One isoleucine, on a loop of a peptidylprolyl isomerase from Mucilaginibacter, has side chains from two nanobody loops gathered around it. It borders a hydrophobic patch of this target, with acidic residues along the rim. All structures and binding effects here are computed, and none has been tested at the bench.

The target sequence: MEVAANTVVAIRYVMKNGQGEVLEDIMDKPPVEYLHGSGDILPGLEKGLDGLPAGFSKLIKFTIDDNSQETYFINVKIDSIRAATPAEIERGKPEPKHADNSCGPGCRC

The starting nanobody: QLQLVESGGGLVQAGGSMRLSCAASRNIVFLVVGWHRQAPGKQRELVAKIFLAVTEYADSVKGRFTISRDNTKNTVYLQMNSLKVEDTAVYYCAAVKEKGTDDYWGQGTQVTVSS

Folding the sequences together gives this model.
Amino acid sequence: MEVAANTVVAIRYVMKNGQGEVLEDIMDKPPVEYLHGSGDILPGLEKGLDGLPAGFSKLIKFTIDDNSQETYFINVKIDSIRAATPAEIERGKPEPKHADNSCGPGCRC
Amino acid sequence: QLQLVESGGGLVQAGGSMRLSCAASRNIVFLVVGWHRQAPGKQRELVAKIFLAVTEYADSVKGRFTISRDNTKNTVYLQMNSLKVEDTAVYYCAAVKEKGTDDYWGQGTQVTVSS
């Protein structure tokens, strides 16, 4: 499965400035999830990850916006990919880890 | 839909400090979030923005203001130190897309700096 619209993508990353300083490194921490195609992620990053399979890494160069004078680099690893549920698509974000509590006893999830 | 709620504004004397908070109803971890301000009779201007660990500031506030985030609380902060009368404005939190279209804005919080 590849990163595509309506997939929940879990990523890890190392981010650096233009001088090579590490600003943030979560490669040995829990991955962060997002819903691809939702608008919940910087468009340049979303475009850079589109079509990648799980286990792949990509170095993405970005600026915060058109007014930024500095360029940053983020090396992103695709940790996992799954199809989003209809509820996740409607909400525009991944289900929290306690999603089963939203149904309560006696309802289908 | 993303909702942003600012808090922490009020009256403070020049030279004082204040911290603003922006609580988000949806995950903003991978969005650019910024603080803007609008003084009476003036255009809204960018104050600071943050994306992950990257921060950028307007020249007028560099060294005095600090933007930060707490992803576990889905909240962005603006710490304002060495406040001046010219910092008086309504401060808005915004989640800004790369092109600046379809931005999400809070209702604003008043900051008044008296001499």
């Amino acid at each position: 499965m590849e990163v595509a619209a309506n997939t929940v993508v879990a990523i890890r990353y190392v981010m650096k400035n233009g001088q090579g300083e590490v600003l943030e490194d979560i490669m040995d921490k829990p991955p962060v999830e997002y819903l691809h195609g939702s608008g919940d992620i910087l468009p340049g990053l979303e475009k850079g990850l589109d079509g990648l399979p799980a286990g792949f890494s990509k170095l993405i160069k970005f600026t915060i916006d058109d007014n930024s004078q500095e360029t940053y680099f983020i090396n992103v690893k695709i940790d996992s990919i799954r199809a989003a549920t209809p509820a996740e698509i409607e909400r525009g974000k991944p289900e929290p880890k306690h999603a089963d509590n939203s149904c309560g006893p006696g309802c289908r999830c | 839909q993303l909702q942003l709620v600012e808090s922490g504004g009020g009256l403070v004397q020049a030279g004082g400090s204040m911290r603003l908070s922006c609580a988000a109803s949806r995950n903003i971890v991978f969005l650019v979030v910024g603080w803007h301000r609008q003084a009476p009779g003036k255009q809204r201007e960018l104050v600071a923005k943050i994306f992950l660990a990257v921060t950028e500031y307007a020249d007028s506030v560099k060294g005095r203001f600090t933007i930060s985030r707490d992803n576990t609380k889905n909240t962005v902060y603006l710490q304002m130190n060495s406040l001046k009368v010219e910092d008086t404005a309504v401060y808005y939190c915004a989640a800004v897309k790369e092109k600046g279209t379809d931005d999400y804005w809070g209702q604003g919080t008043q900051v008044t700096v008296s001499s």

Numbering runs sequentially along each chain, not by an antibody scheme. Each variant is built from and compared with the baseline, the best design so far.

## Tyrosine at 53

Does Ala53→Tyr, where the binder's CDR2 rests against target Glu24, affect binding? It seems to: predicted binding weakens sharply. No reliable pose emerges, perhaps because the ring needs more room than alanine leaves.

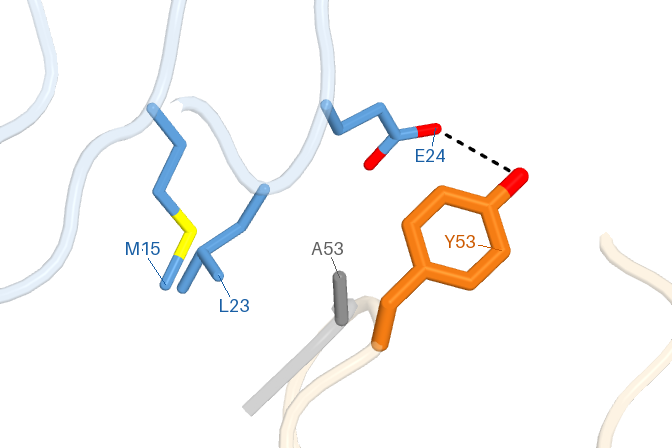
Ala53→Tyr near target Met15, Leu23 and Glu24, with the old side chain gray, the new one orange and target residues blue. Here and below, any dashes link polar atoms that lie close in one sampled model; some don't hold up in repeat predictions, and the text doesn't count them.

## Positions 26, 52 and 56

Binder Arg26 hydrogen-bonds to target Arg91's backbone, Leu52 meets target Tyr13 and Met15, and Glu56 contacts target Ile64 and Ser68. Any benefit from Arg26→Glu + Leu52→Ser + Glu56→Met? None: they are a major predicted liability. The complex becomes uncertain, with charge reversal and lost hydrophobic contact both plausible causes.

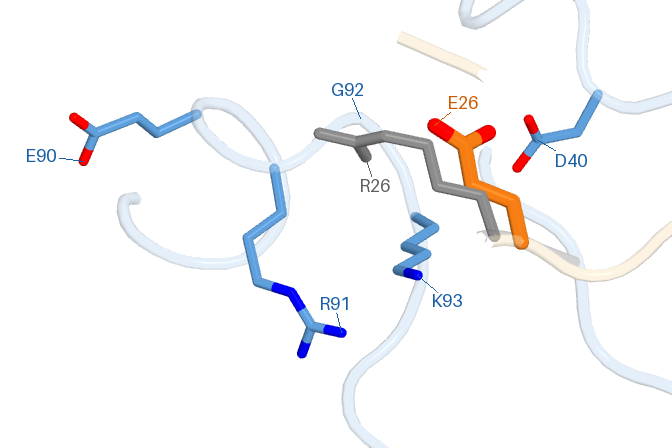
Arg26→Glu near target Asp40, Glu90 and Arg91.

## Along CDR2

Binder Phe51 lies against target Leu42, Phe62 and Ile64, Ala53 against Glu24, and Val54 against Met15, Ile64 and Tyr72. Is Phe51→Leu + Ala53→Glu + Val54→Thr harmful or helpful? Very harmful, the prediction says, with no convincing pose. The replacements may weaken hydrophobic packing while bringing two acids together.

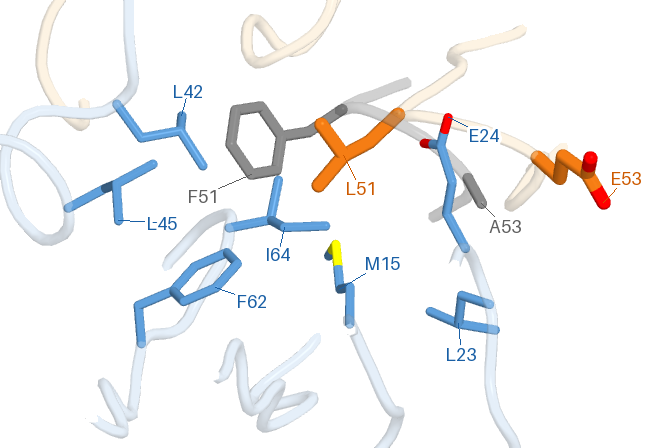
Phe51→Leu + Ala53→Glu near target Glu24, Leu42 and Phe62.

## Reversing the charge at 98

In CDR3, binder Glu98 leans on target Pro43. True or false: Glu98→Arg changes predicted binding very little? True, and the baseline stays. Arginine only grazes target Gly37, Gly39 and Pro43, none of them charged, which may explain the indifference.

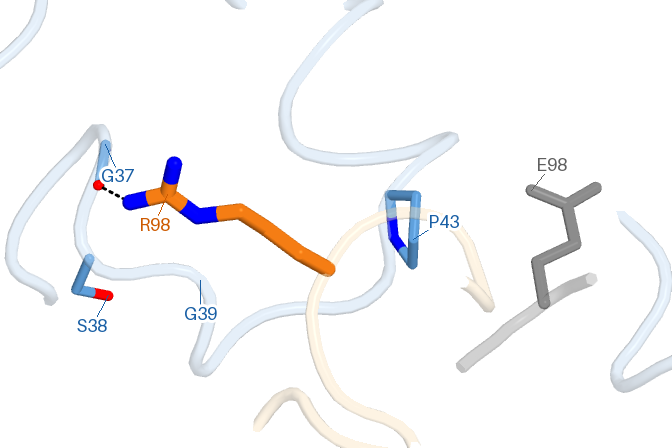
Glu98→Arg near target Gly37, Gly39 and Pro43, with the old binder laid onto the new pose.

## Isoleucine at 54

Binder Val54 sits among target Met15, Ile64 and Tyr72. Does Val54→Ile make a difference? It seems to: predicted binding improves, making this the baseline. Isoleucine keeps those contacts and reaches target Phe62, so its extra carbon probably fills spare hydrophobic space.

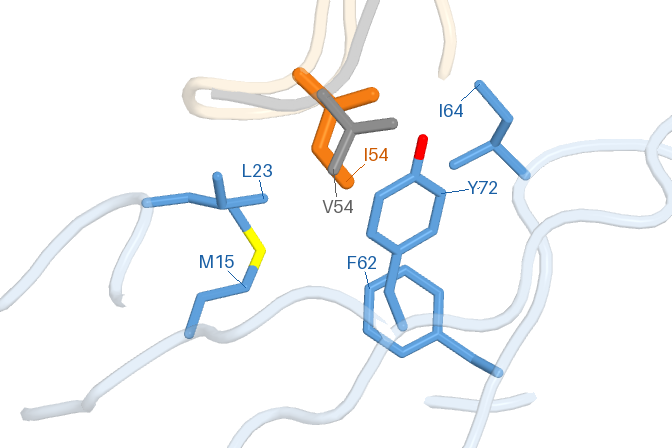
Val54→Ile among target Met15, Phe62, Ile64 and Tyr72.

## Positions 52, 53 and 99

Binder Leu52 covers target Tyr13 and Met15, Ala53 makes a backbone hydrogen bond with target Glu24, and Lys99 brushes target Pro43 and Asp66. Anything to gain from Leu52→Trp + Ala53→Leu + Lys99→Arg? No, predicted binding is far worse. There is no dependable pose, though two enlarged neighbors could well crowd CDR2.

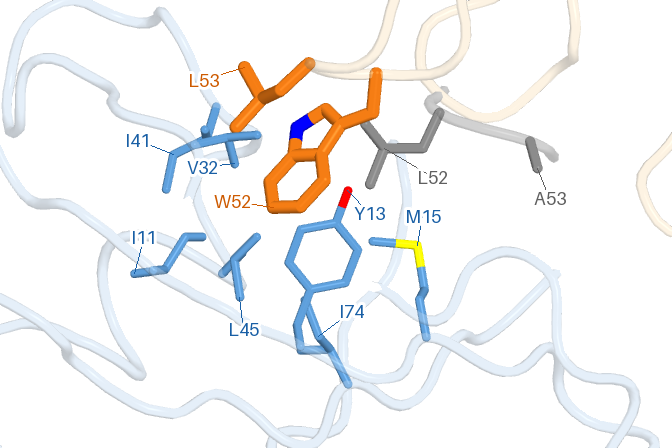
Leu52→Trp + Ala53→Leu near target Tyr13, Met15 and Ile74.

## Positions 26, 51 and 52

Binder Arg26 now forms a salt bridge with target Asp40, while Phe51 and Leu52 occupy the hydrophobic patch. Does Arg26→Gln + Phe51→Trp + Leu52→Phe hurt or help? It hurts badly in the model, which cannot place the binder confidently. The lost charge or the bulkier rings could be responsible.

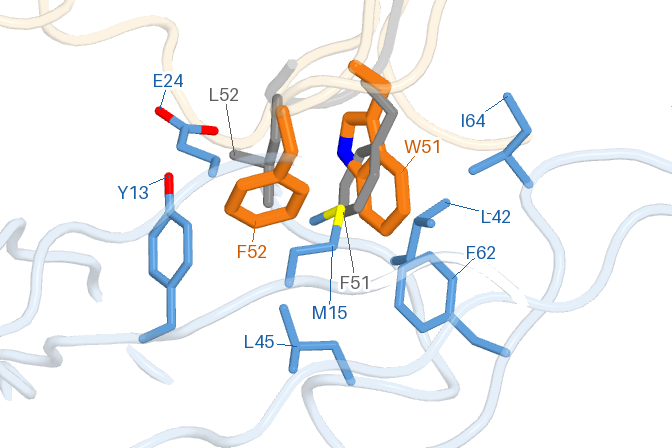
Phe51→Trp + Leu52→Phe near target Tyr13, Met15, Leu42 and Phe62.

## Positions 32, 97 and 99

Binder Val32 touches target Ile64, while Lys97 and Lys99 skim the area around target Pro43. True or false: Val32→Met + Lys97→Leu + Lys99→Tyr hardly matters? False; predicted binding deteriorates.

Tyr99 meets target Leu42, Ile64 and Asp65 and hydrogen-bonds to Thr63's backbone, and Leu97 settles on target Gly39. But Met32 makes only glancing contact, and binder Asn27 and Phe30 lose target Lys93 and Leu45, respectively. The CDR3 gains may come at CDR1's expense.

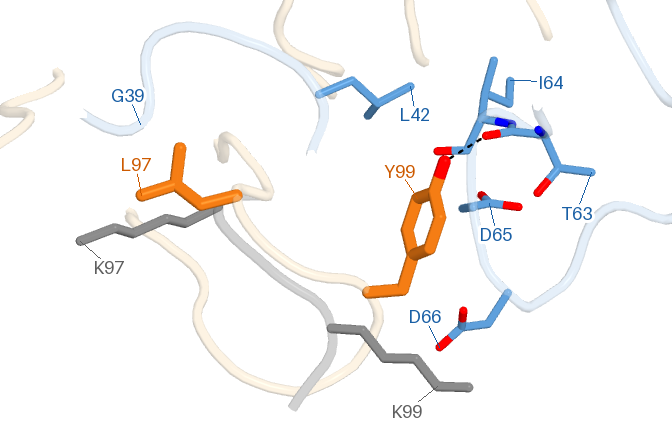
Lys97→Leu + Lys99→Tyr near target Gly39, Leu42, Thr63 and Ile64.

## Positions 30, 97 and 98

Binder Phe30 nestles among target Ile11, Val32, Tyr34, Ile41 and Leu45, while Lys97 and Glu98 just reach target Pro43. Does Phe30→Leu + Lys97→Arg + Glu98→Gly affect binding? Apparently so: modeled binding improves, and all three join the baseline.

Leu30 keeps those partners except Leu45, along with a backbone hydrogen bond to target Leu42, and binder Val29 gains contact with target Val32. Arg97 has no steady partner here, and Gly98 grazes Pro43. Leucine may seat CDR1 better, but its effect isn't isolated.

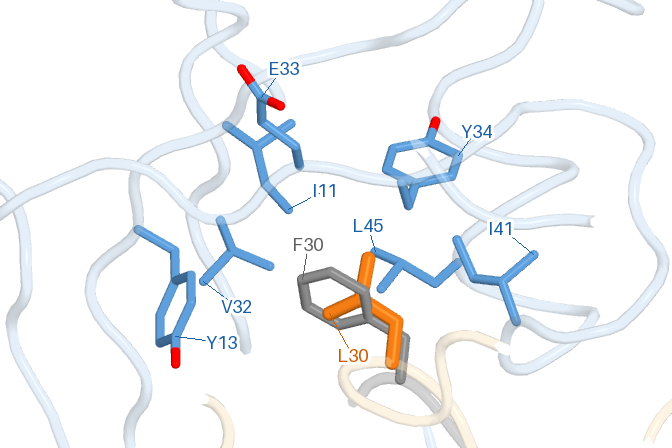
Phe30→Leu among target Ile11, Val32, Tyr34 and Ile41.

## Positions 55, 56 and 96

Binder Glu56 touches target Ile64 and hydrogen-bonds to Ser68 and Tyr72; binder Thr55 and Val96 lack stable contacts. Any benefit from Thr55→Ile + Glu56→Tyr + Val96→Thr? No predicted benefit, no harm, so the baseline stands. None of the new residues engages the target, and binder Leu30 loses target Val32. Glu56's hydrogen bonds may be worth little.

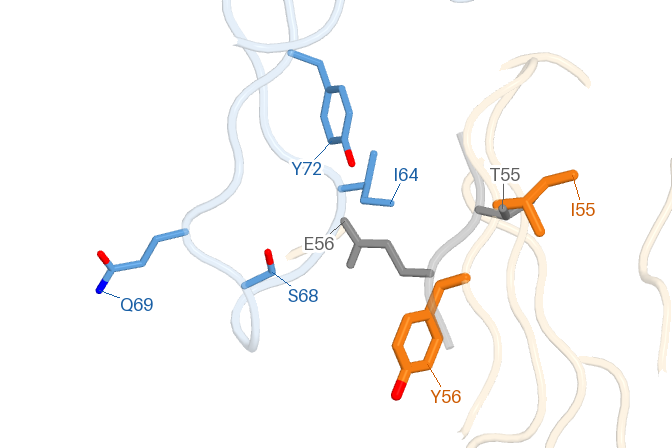
Thr55→Ile + Glu56→Tyr near target Ile64, Ser68 and Tyr72.

## Positions 49, 51 and 96

Binder Lys49 forms a salt bridge with target Asp65, Phe51 sits on the hydrophobic patch, and Val96 has no partner. Is Lys49→Tyr + Phe51→Trp + Val96→Arg harmful or helpful? Severely harmful, by prediction. No trustworthy pose remains, possibly because the salt bridge disappears or tryptophan fits poorly.

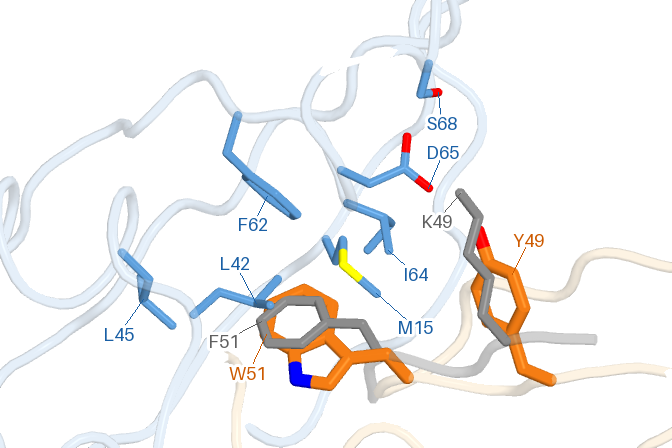
Lys49→Tyr + Phe51→Trp near target Phe62, Ile64 and Asp65.

## Positions 31, 51 and 54

Binder Leu31 rests on target Asp40 and Ile41, while Phe51 and Ile54 share target Phe62 and Ile64. Does Leu31→Trp + Phe51→Val + Ile54→Leu alter binding? It seems to: computed binding falls steeply, and the pose is unresolved. All three remain hydrophobic, suggesting that size and shape matter too.

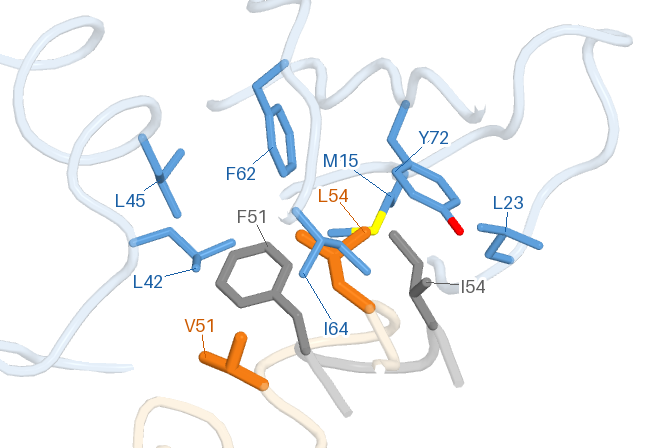
Phe51→Val + Ile54→Leu near target Met15, Leu42, Phe62 and Ile64.

## Positions 26, 52 and 104

Binder Arg26 pairs with target Asp40, Leu52 meets target Tyr13 and Met15, and Tyr104 makes no lasting contact. Any advantage in Arg26→Ser + Leu52→Tyr + Tyr104→Val? None; the predicted cost is large. With no settled pose, the lost salt bridge and the ring at 52 are only suspects.

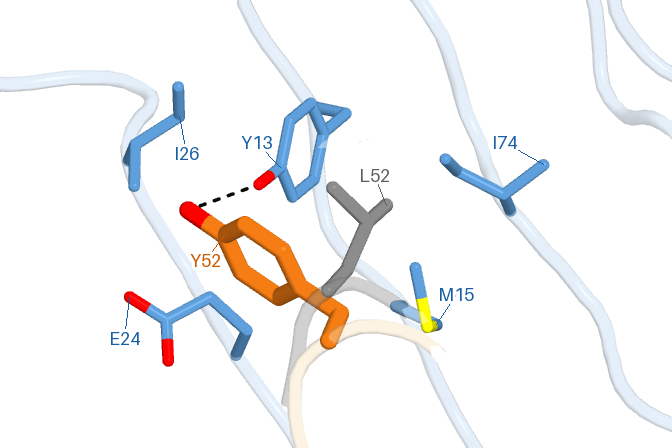
Leu52→Tyr near target Tyr13, Met15 and Glu24.

## Positions 30, 51 and 52

Binder Leu30 bonds backbone to backbone with target Leu42, and shares the hydrophobic patch with Phe51 and Leu52. Does Leu30→Pro + Phe51→Met + Leu52→Tyr harm or help? It does great harm to predicted binding and leaves no credible pose. Proline cannot donate a backbone hydrogen bond and may distort CDR1, though the CDR2 replacements could matter as much.

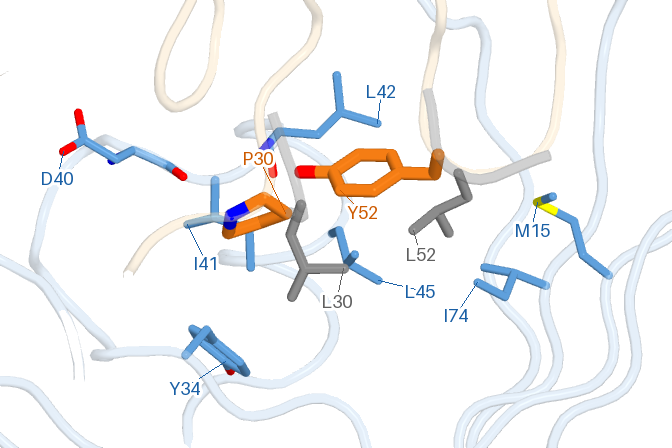
Leu30→Pro + Leu52→Tyr near target Met15, Tyr34 and Leu42, with the variant laid onto the earlier pose.

## Positions 29, 55 and 56

Binder Val29 touches target Val32, Thr55 has no partner, and Glu56 contacts target Ile64, Ser68 and Tyr72. True or false: Val29→Ala + Thr55→Ile + Glu56→Tyr changes little? False; predicted binding improves, and this becomes the baseline.

The contacts don't explain it: Ala29 only brushes target Val32, Ile55 and Tyr56 hold nothing steadily, and binder Lys49 loses packing against target Asp65. The same replacements at 55 and 56 were neutral alongside Val96→Thr, hinting that Ala29 helps or that Thr96 masked a gain.

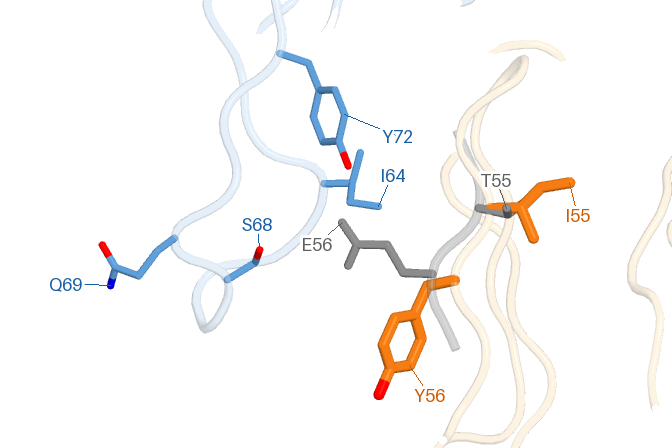
Thr55→Ile + Glu56→Tyr beside target Ile64, Ser68, Gln69 and Tyr72.

## Methionine at 27

Binder Asn27 hydrogen-bonds to target Glu33's backbone. Does Asn27→Met affect binding? It seems to: predicted binding weakens, so asparagine stays. Methionine lies against target Glu33 and Tyr34, but that packing apparently cannot repay the lost hydrogen bond.

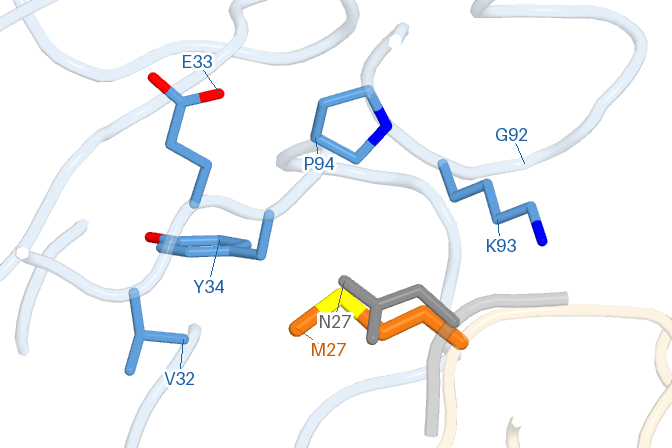
Asn27→Met near target Glu33, Tyr34 and Lys93.

## What this target wants

The best design carries Val29→Ala + Phe30→Leu + Val54→Ile + Thr55→Ile + Glu56→Tyr + Lys97→Arg + Glu98→Gly. It has a confidently modeled interface and is predicted to bind far better than the start.

Its sequence: QLQLVESGGGLVQAGGSMRLSCAASRNIALLVVGWHRQAPGKQRELVAKIFLAIIYYADSVKGRFTISRDNTKNTVYLQMNSLKVEDTAVYYCAAVRGKGTDDYWGQGTQVTVSS

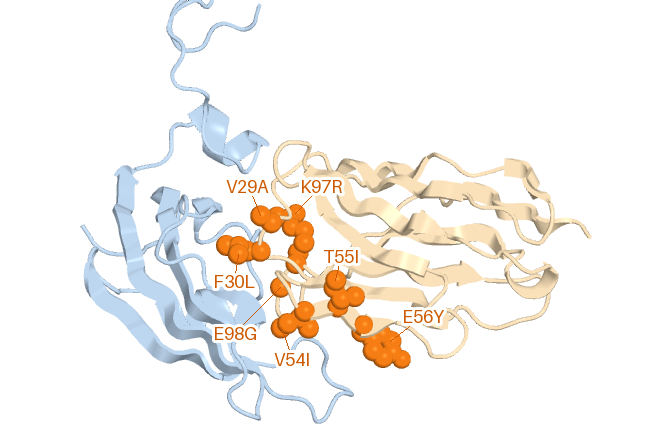
The final complex, with the target pale blue, the binder pale orange and side chains that differ from the start as orange spheres.

The predictions favor a closely fitted hydrophobic center on the binder: Leu30 against target Ile11, Val32, Tyr34 and Ile41; Phe51 against Leu42, Leu45, Phe62 and Ile64; Leu52 against Tyr13 and Met15; and Ile54 against Met15, Leu23, Phe62, Ile64 and Tyr72. Only Ile54's benefit is shown in isolation.

At the rim, they favor a small residue at binder position 53 and a hydrogen-bonding one at 27. The best model also matches acids with positive charges: binder Lys49 pairs with target Asp65, and Arg26 and Arg97 with target Asp40. In that model, Arg97 also hydrogen-bonds to the backbone of target Ser38 and Gly39. Binder positions 55, 56 and 98 look more forgiving.

The predictions argue against bulk at 53 and against trading Asn27's hydrogen bond for packing. Every variant that replaces binder Arg26, Lys49, Phe51 or Leu52 also fares far worse, so those are best kept, although none is changed alone.